# Reading the interface between a minibinder and a YlbF family regulator

A lone phenylalanine stands among the tyrosines of a helical site on our target, a YlbF family regulator from an Oscillospiraceae bacterium. A 68-residue minibinder meets this site with its second and third helices.

Target sequence: MEIMELARELGNMLKKTDVMKRAQAAEAAFQADSALQADISEYNAQQQAISSTEDEAFRTAIKERIDSLYDKIIGYPAYVEYLRANEEVSRLMNDVNEEINFAITGEHSSCGGNCSSCGGCH

Starting binder: QIKIDEAFDLLREIAKELGAPPQHMVVLDLERHKFEEEAGEDGEISYQTVNNLLFMILLAALRSRRQQ

Structure prediction before any mutation:
Amino acid sequence: MEIMELARELGNMLKKTDVMKRAQAAEAAFQADSALQADISEYNAQQQAISSTEDEAFRTAIKERIDSLYDKIIGYPAYVEYLRANEEVSRLMNDVNEEINFAITGEHSSCGGNCSSCGGCH
Amino acid sequence: QIKIDEAFDLLREIAKELGAPPQHMVVLDLERHKFEEEAGEDGEISYQTVNNLLFMILLAALRSRRQQ
């Protein structure tokens, strides 16, 4: 079996994991939450507005709105779940990479500093 | 560890190159703001934090391309 065929099969298996299914569902929910997406769009528009405005009172009002939108956006369940699901994807992908590295080198990667000073994790 | 501004400049460049959906640029700005408040603009973030955001961007970009 060719390396690229094995890589595709790995991708197919990863797609079926609960971690990847959670991340797919979380992204769909993130995109489908119309209130969240409207607030994200306004946050972006207000960031553009503040960069083109020199009136100090107007800039202060925009800044207060941006701060309010920030607090609101980071509190949406769909936003929080999306970030959390992707943290688990990252963990899964790190584990996959660790297995590949072990197969290549015969050793587990570690930031424990068991080698001399060259090239390792500090 | 990597400085916050260097990390997020890199993440934004990667998101642009991969064609990630525009709302992900906002997500990166929100997360940048979060870390700047916690650690200041001269602060650093872990490799793991950057990796988490990178995979989010990569997957979002790949899904976006499949829908074209």
């Amino acid at each position: 079996m060719e390396i690229m065929e094995l890589a595709r099969e790995l991708g197919n298996m990863l797609k079926k994991t609960d971690v990847m299914k959670r991340a797919q569902a979380a992204e769909a929910a993130f995109q489908a939450d119309s209130a969240l997406q409207a607030d994200i769009s306004e946050y972006n528009a207000q960031q553009q507005a503040i960069s083109s405005t020199e009136d100090e009172a107007f800039r202060t009002a925009i800044k207060e709105r941006i701060d309010s939108l920030y607090d609101k956006i980071i509190g949406y369940p769909a936003y929080v779940e999306y970030l959390r699901a992707n943290e688990e994807v990252s963990r899964l992908m790190n584990d996959v990479n660790e297995e590949i590295n072990f197969a290549i080198t015969g050793e587990h990667s570690s930031c424990g500093g068991n080698c001399s000073s060259c090239g390792g994790c500090h | 560890q990597i400085k916050i501004d260097e990390a997020f400049d890199l993440l934004r460049e990667i998101a642009k190159e991969l064609g990630a959906p525009p709302q992900h640029m906002v997500v990166l700005d929100l997360e940048r703001h979060k870390f700047e408040e916690e650690a200041g603009e001269d602060g650093e973030i872990s490799y793991q934090t950057v990796n988490n955001l990178l995979f989010m961007i990569l997957l979002a970009a790949l899904r976006s391309r499949r829908q074209q």

Every structure here is computed, and every effect comes from a model's assessment of the interface rather than from measurement. Each variant changes the binder and is compared with the reference, the best design so far.

## 1. Phenylalanine 55 to tyrosine

Phe55, on the binder's third helix, rests against target Ser90 and Met93. Does tyrosine make the modelled association less stable?

Prediction: No, it becomes more stable. Tyrosine keeps both contacts and hydrogen-bonds to target Asn97, so the added hydroxyl probably helps by reaching a polar neighbour. This variant becomes the reference.

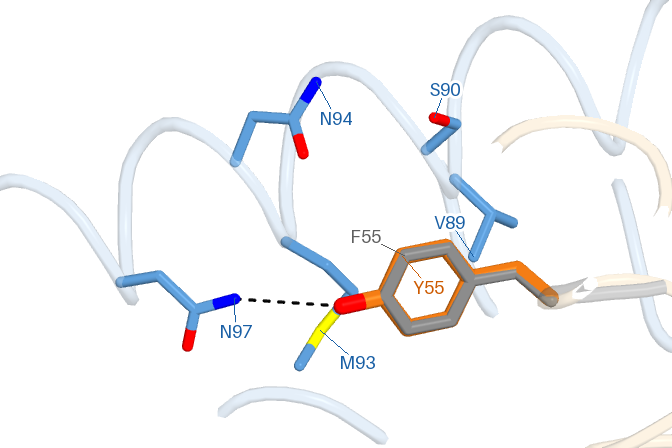
Phenylalanine 55 to tyrosine near target Ser90, Met93 and Asn97, with the old side chain gray, the new one orange and target residues blue. The close-ups each come from a single predicted structure, whose polar contacts are dashed; the description keeps to bonds found in a majority of the models.

## 2. Valine 26 to serine

On the binder's second helix, Val26 nestles among target Ile40, Tyr43 and Asn44. Does serine strengthen the predicted hold?

Prediction: No, binding gets much weaker. Serine hydrogen-bonds to Asn44 but gives up valine's packing. A small polar group seems a poor substitute for a branched side chain here.

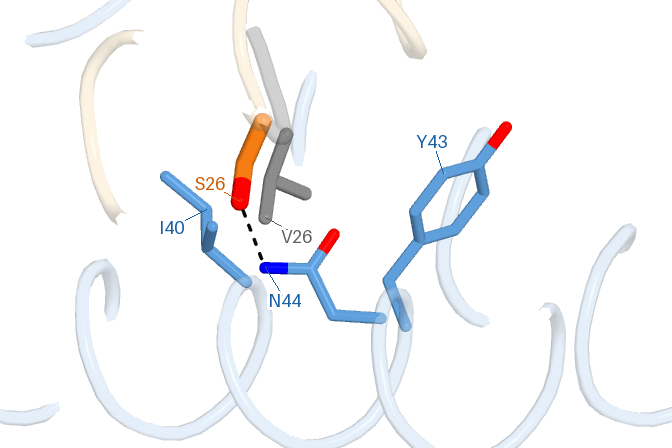
Valine 26 to serine, with target Ile40, Tyr43 and Asn44.

## 3. Asparagine 52 to tyrosine

Binder Asn52 touches target Glu87 and hydrogen-bonds to target Ser90. Is predicted binding worse or better with tyrosine?

Prediction: Much worse. The ring touches both residues and target Asn86, but the hydrogen bond goes, as do those from binder Gln48 and Asn51 to this target helix. Its bulk may displace these neighbours.

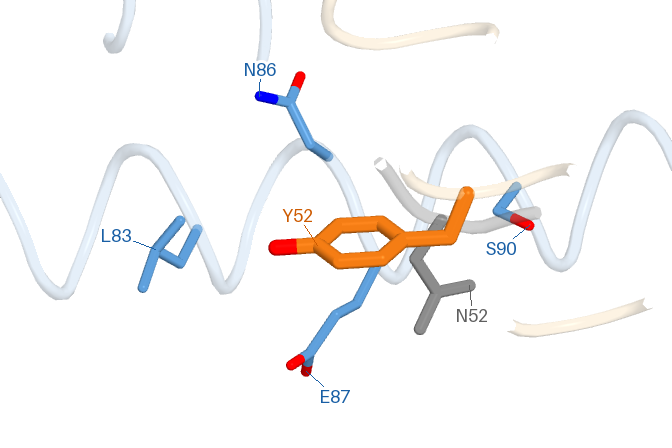
Asparagine 52 to tyrosine, with target Asn86, Glu87 and Ser90.

## 4. Histidine 24 to isoleucine

His24, in the binder's second helix, lies against target Tyr82 and hydrogen-bonds to it. What should isoleucine do to complex formation?

Prediction: Complex formation is disfavoured. Isoleucine only grazes Tyr82. It offers neither a flat ring nor a polar atom, and either loss could explain the decline.

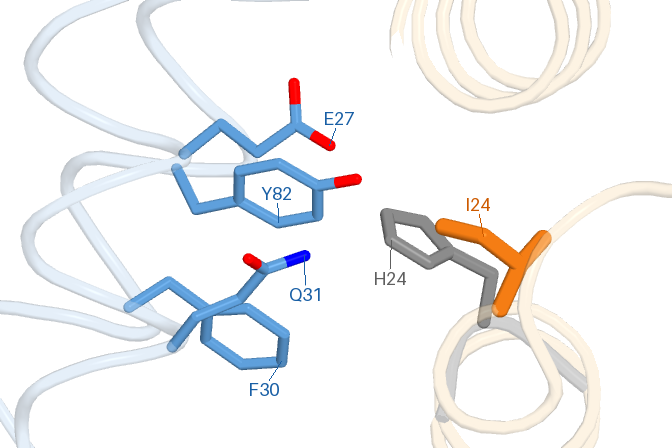
Histidine 24 to isoleucine, with target Phe30 and Tyr82.

## 5. Histidine 33 to arginine, asparagine 52 to threonine

Binder His33 leans on target Tyr70, while Asn52 meets target Glu87 and Ser90. Does this pair of changes make the modelled association less stable?

Prediction: No, it becomes more stable. Arg33 keeps Tyr70 and forms a salt bridge with target Asp67, despite the like charge of target Lys63 nearby. Thr52 fits against target Asn86 and Glu87, and the backbone of binder Lys34 gains a hydrogen bond to Tyr70. The salt bridge is a plausible contributor, but neither change is tested alone. Both join Tyr55 in the new reference.

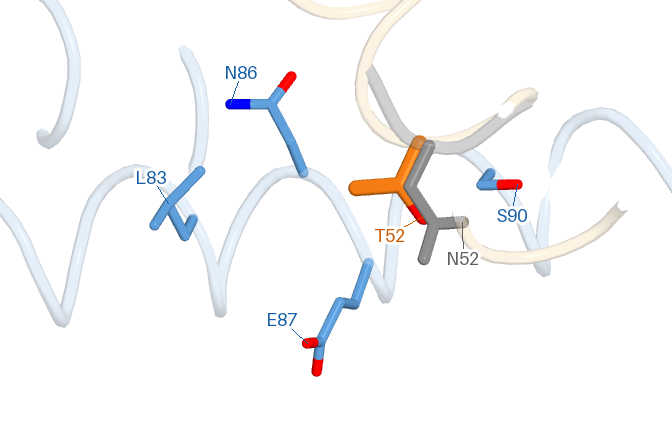
Asparagine 52 to threonine, with target Asn86, Glu87 and Ser90.

## 6. Glutamine 23 to asparagine

Gln23, on the binder's second helix, now only brushes target Phe30, Gln37 and Ile40. Does asparagine strengthen the predicted hold?

Prediction: No, binding stays roughly where it was, and the reference stands. The shorter amide hydrogen-bonds to target Gln31 and Gln37. Such bonds may merely replace bonds to water.

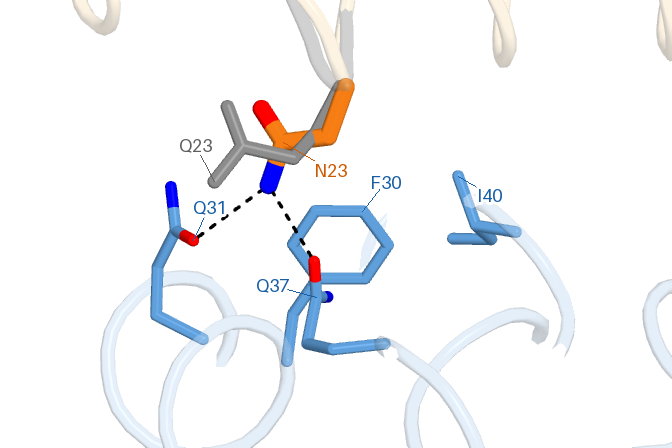
Glutamine 23 to asparagine, with target Phe30, Gln31 and Gln37.

## 7. Leucine 30 to methionine, alanine 60 to tyrosine

Binder Leu30 sits among target Tyr43, Tyr70, Ile73 and Tyr79, while Ala60, on the third helix, scarcely reaches target Glu27 and Tyr82. Is predicted binding worse or better with methionine and tyrosine?

Prediction: Much worse. Met30 loses Tyr79, Tyr60 presses on Glu27, and the bond from binder Lys34 to Tyr70 disappears. Methionine's flexibility or tyrosine's bulk could be responsible.

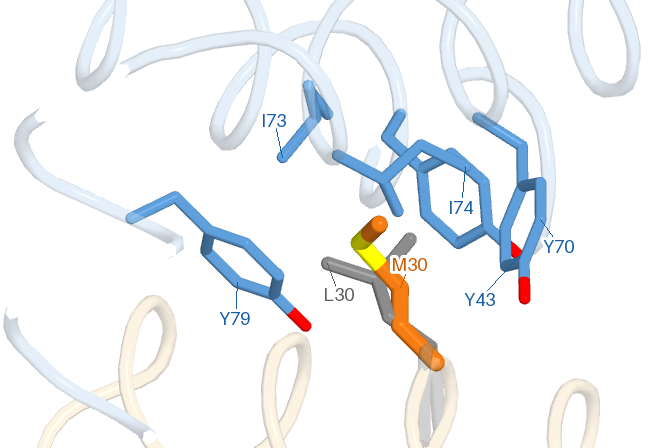
Leucine 30 to methionine, with target Tyr43, Tyr70, Ile73 and Tyr79.

## 8. Leucine 30 to isoleucine

Take binder Leu30 alone, in the same hollow of target tyrosines and Ile73. How should isoleucine affect complex formation?

Prediction: It is essentially unaffected. Isoleucine also loses target Tyr79, which binder Glu31 now leans against, but keeps the other contacts. Similar hydrophobic volume appears sufficient, so losing Tyr79 is unlikely to explain the previous result alone.

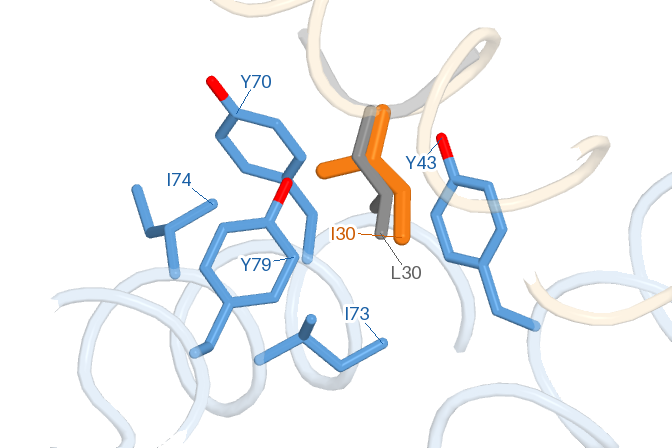
Leucine 30 to isoleucine, with target Tyr43, Tyr70, Ile73 and Tyr79.

## 9. Valine 26 to threonine, glutamate 37 to aspartate

Binder Val26 contacts target Ile40, Tyr43 and Asn44, and Glu37, further along the helix, skims target Tyr70. Do these changes make the modelled association less stable?

Prediction: No, stability is about the same. Thr26 touches Ile40 and hydrogen-bonds to Asn44, while Asp37 stays peripheral. Unlike serine, threonine preserves valine's branched shape, which may be what counts.

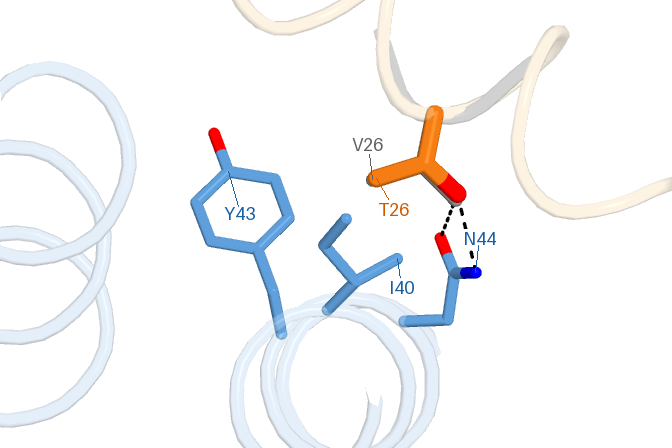
Valine 26 to threonine, with target Ile40, Tyr43 and Asn44.

## 10. Valine 26 to threonine, leucine 30 to isoleucine

Binder Val26 and Leu30 lie a turn apart and share target Tyr43. Does changing both strengthen the predicted hold?

Prediction: No, binding stays about level. Thr26 keeps valine's partners, and Ile30 keeps leucine's except target Tyr79. Both roughly conserve size, which probably preserves the fit.

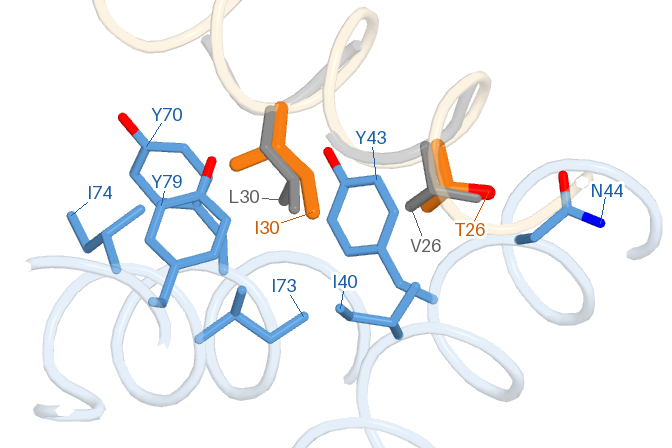
Valine 26 to threonine and leucine 30 to isoleucine, with target Ile40, Tyr43, Tyr70 and Ile73.

## 11. Leucine 30 to isoleucine, asparagine 51 to arginine

Binder Leu30 occupies its aromatic hollow, while Asn51, on the third helix, hardly meets target Ser90 and Asn94. Is predicted binding worse or better with isoleucine and arginine?

Prediction: Neither; it is about unchanged. Ile30 sits as before. Arg51 hydrogen-bonds to Asn94, but binder Gln48 loses its own bond there, suggesting an exchange with no net gain.

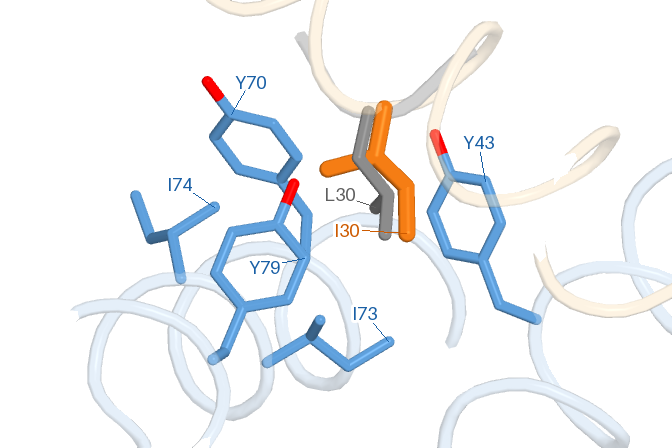
Leucine 30 to isoleucine, with target Tyr43, Tyr70, Ile73 and Tyr79.

## 12. Valine 26 to threonine

Now isolate binder Val26, beside target Ile40, Tyr43 and Asn44. What should threonine do to complex formation?

Prediction: It leaves it much as it was. Threonine lies against Ile40 and Tyr43, with no hydrogen bond to Asn44. Threonine variants fare alike with or without that bond, again pointing to shape.

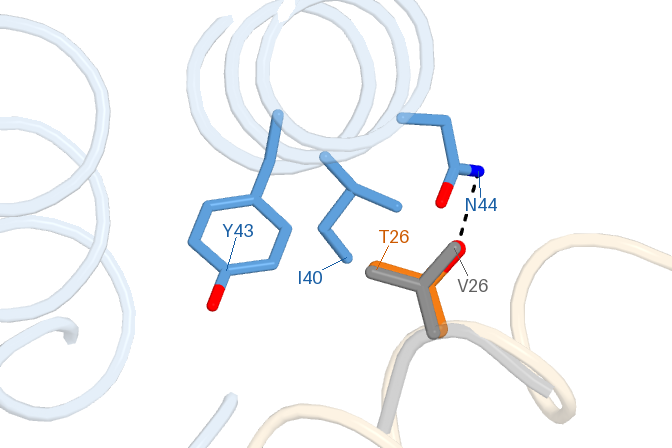
Valine 26 to threonine, with target Ile40, Tyr43 and Asn44.

## 13. Lysine 34 to methionine

Lys34, on the binder's second helix, hydrogen-bonds to target Tyr70 through its backbone. Does methionine make the modelled association less stable?

Prediction: Yes, far less stable. The backbone bond survives, so the local contacts do not explain this. Further away, binder Arg63 loses its salt bridge with target Glu27, though the connection is unclear.

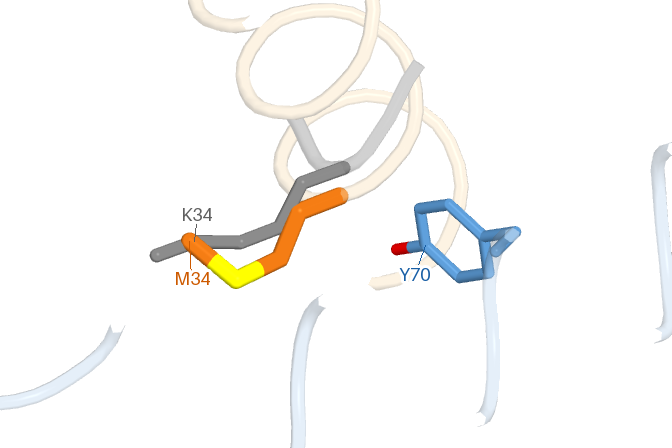
Lysine 34 to methionine, with target Tyr70.

## 14. Glutamine 23 to serine, histidine 24 to threonine

Binder Gln23 lightly touches target Phe30, Gln37 and Ile40, and His24 bonds to target Tyr82. Do these smaller residues strengthen the predicted hold?

Prediction: No, binding gets weaker. Ser23 hydrogen-bonds to target Gln31, but Thr24 finds no lasting partner. Given the isoleucine result, losing histidine is the likelier cause, although this pair cannot establish it.

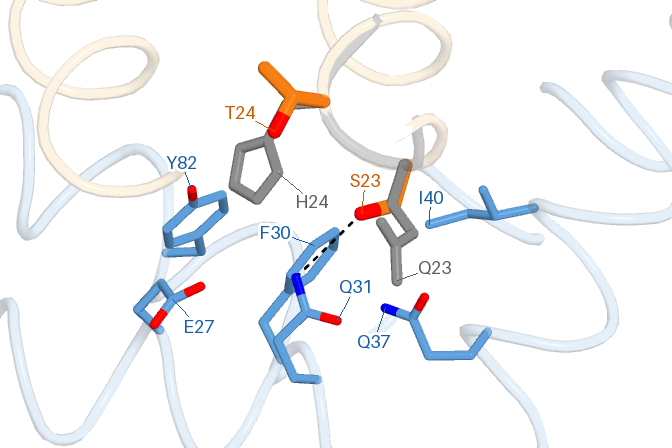
Glutamine 23 to serine and histidine 24 to threonine, with target Phe30, Gln31 and Tyr82.

## 15. Glutamate 31 to methionine, alanine 60 to leucine

Binder Glu31 hydrogen-bonds to target Tyr79 and touches Leu83, while Ala60 sits just shy of target Glu27 and Tyr82. Is predicted binding worse or better with methionine and leucine?

Prediction: Much worse. Met31 keeps Leu83 but loses the hydrogen bond, and Leu60 reaches Tyr82. The missing bond or crowding could be to blame; both variants that enlarge position 60 suffer, but each carries another change.

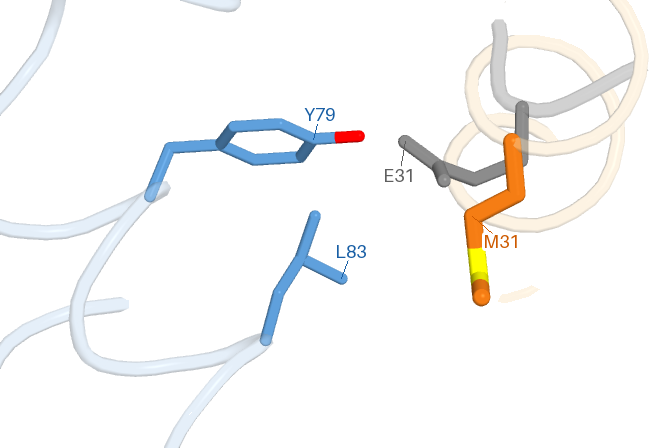
Glutamate 31 to methionine, with target Tyr79 and Leu83.

## 16. Methionine 56 to tyrosine

Met56, on the binder's third helix, stretches across target Tyr82, Leu83 and Asn86. How should tyrosine affect complex formation?

Prediction: It is strongly disfavoured. Tyrosine retains only Tyr82, and nearby binder Thr52 and Leu59 lose contacts too. A rigid ring probably cannot follow this surface as flexible methionine does.

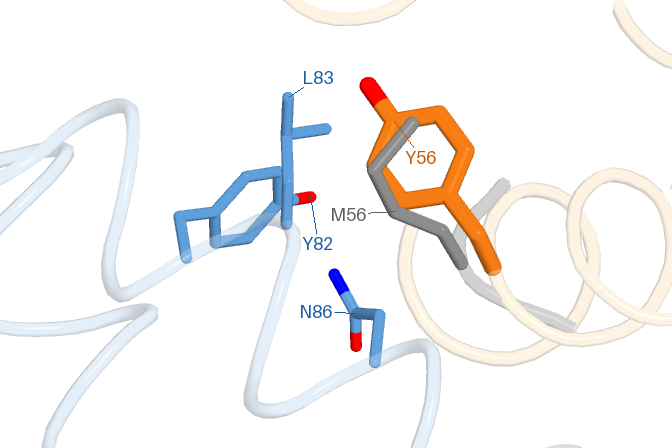
Methionine 56 to tyrosine, with target Tyr82, Leu83 and Asn86.

## 17. Valine 27 to phenylalanine, arginine 63 to histidine

Binder Val27 fits against target Phe30 and Tyr79. Arg63, on the third helix, touches target Gln24 and forms a salt bridge with Glu27. Do these changes make the modelled association less stable?

Prediction: Yes, far less stable. Phe27 leaves target Phe30 and lies against Tyr79, Tyr82 and Leu83, while His63 touches Glu27 without the salt bridge. An oversized ring, the lost charge pair or both may be responsible.

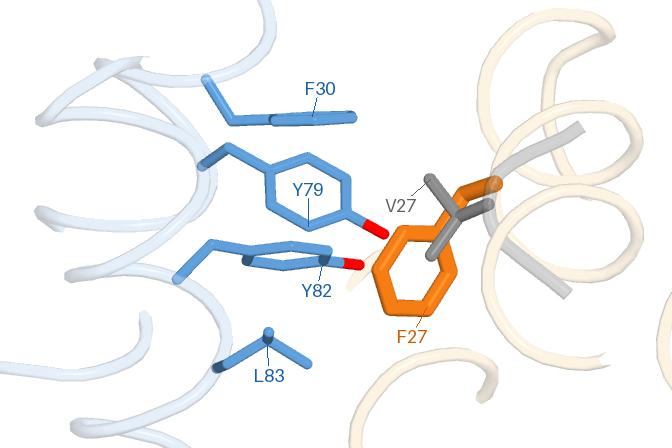
Valine 27 to phenylalanine, with target Phe30, Tyr79, Tyr82 and Leu83.

## 18. Leucine 30 to alanine, arginine 63 to leucine

Binder Leu30 fills the hollow around target Ile73, and Arg63 pairs with target Glu27. Do alanine and leucine strengthen the predicted hold?

Prediction: No, binding gets much weaker. Ala30 reaches only target Tyr70, Leu63 touches Glu27 without a charge to offer, and the binder shifts position. An underfilled hollow and a missing salt bridge are both plausible causes.

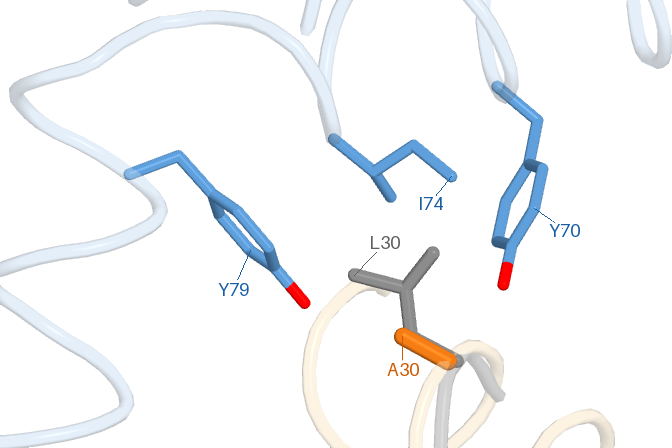
Leucine 30 to alanine, with the old binder laid onto the new pose beside target Tyr70, Ile74 and Tyr79.

## 19. Arginine 33 to lysine, glutamine 48 to methionine

Binder Arg33 rests on target Tyr70 and pairs with Asp67, while Gln48 hydrogen-bonds to target Ser90 and Asn94. Is predicted binding worse or better with lysine and methionine?

Prediction: Worse. Lys33 keeps the salt bridge and Tyr70, whereas Met48 touches its partners without hydrogen-bonding. The lost bonds may matter, though lysine could contribute too.

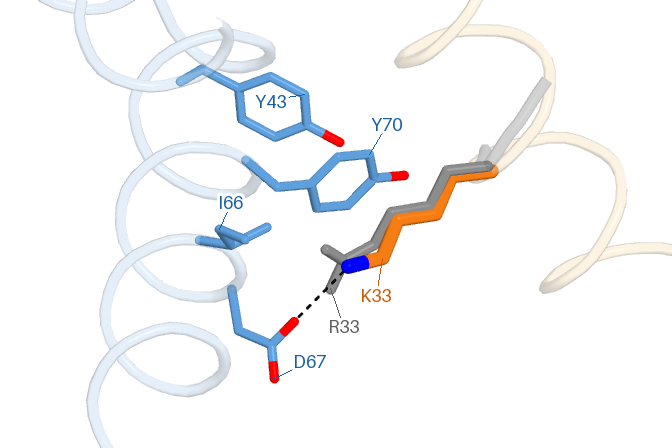
Arginine 33 to lysine, with target Asp67 and Tyr70.

## What this target wants

The best design is variant 5, predicted to bind far better than the start, with a confidently modelled interface. It carries phenylalanine 55 to tyrosine, histidine 33 to arginine and asparagine 52 to threonine.

Final binder: QIKIDEAFDLLREIAKELGAPPQHMVVLDLERRKFEEEAGEDGEISYQTVNTLLYMILLAALRSRRQQ

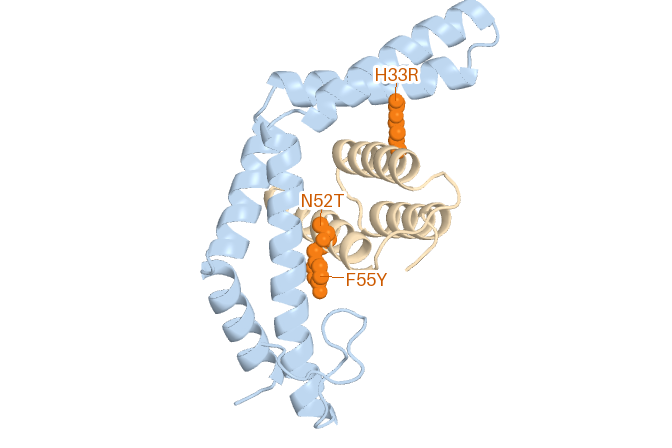
The final complex, with the target pale blue, the binder pale orange and side chains that differ from the start as orange spheres.

On the binder's second helix, the predictions favour compact, branched residues against the target's aromatic patch: valine or threonine at 26, valine at 27, and leucine or isoleucine at 30. Around them, they favour His24 against target Tyr82, Glu31 bonded to target Tyr79, Arg33 paired with target Asp67, and keeping Lys34.

On the third helix, they favour Gln48 for hydrogen bonds, a small residue at 52, flexible Met56, and Arg63 opposite target Glu27. Tyr55 is preferred over phenylalanine, although in the final model it rests on target Val89, Ser90 and Met93 without its earlier bond to Asn97. Support for binder positions 27, 31, 33, 48 and 63, and for threonine at 52, comes only from paired changes.

The predictions argue against serine at binder position 26, isoleucine at 24, methionine at 34 and tyrosine at 52 or 56, and more tentatively against bulk at 60. Extra hydrogen bonds from positions 23, 26 and 51 bring no computed gain, so preserving the fit comes first.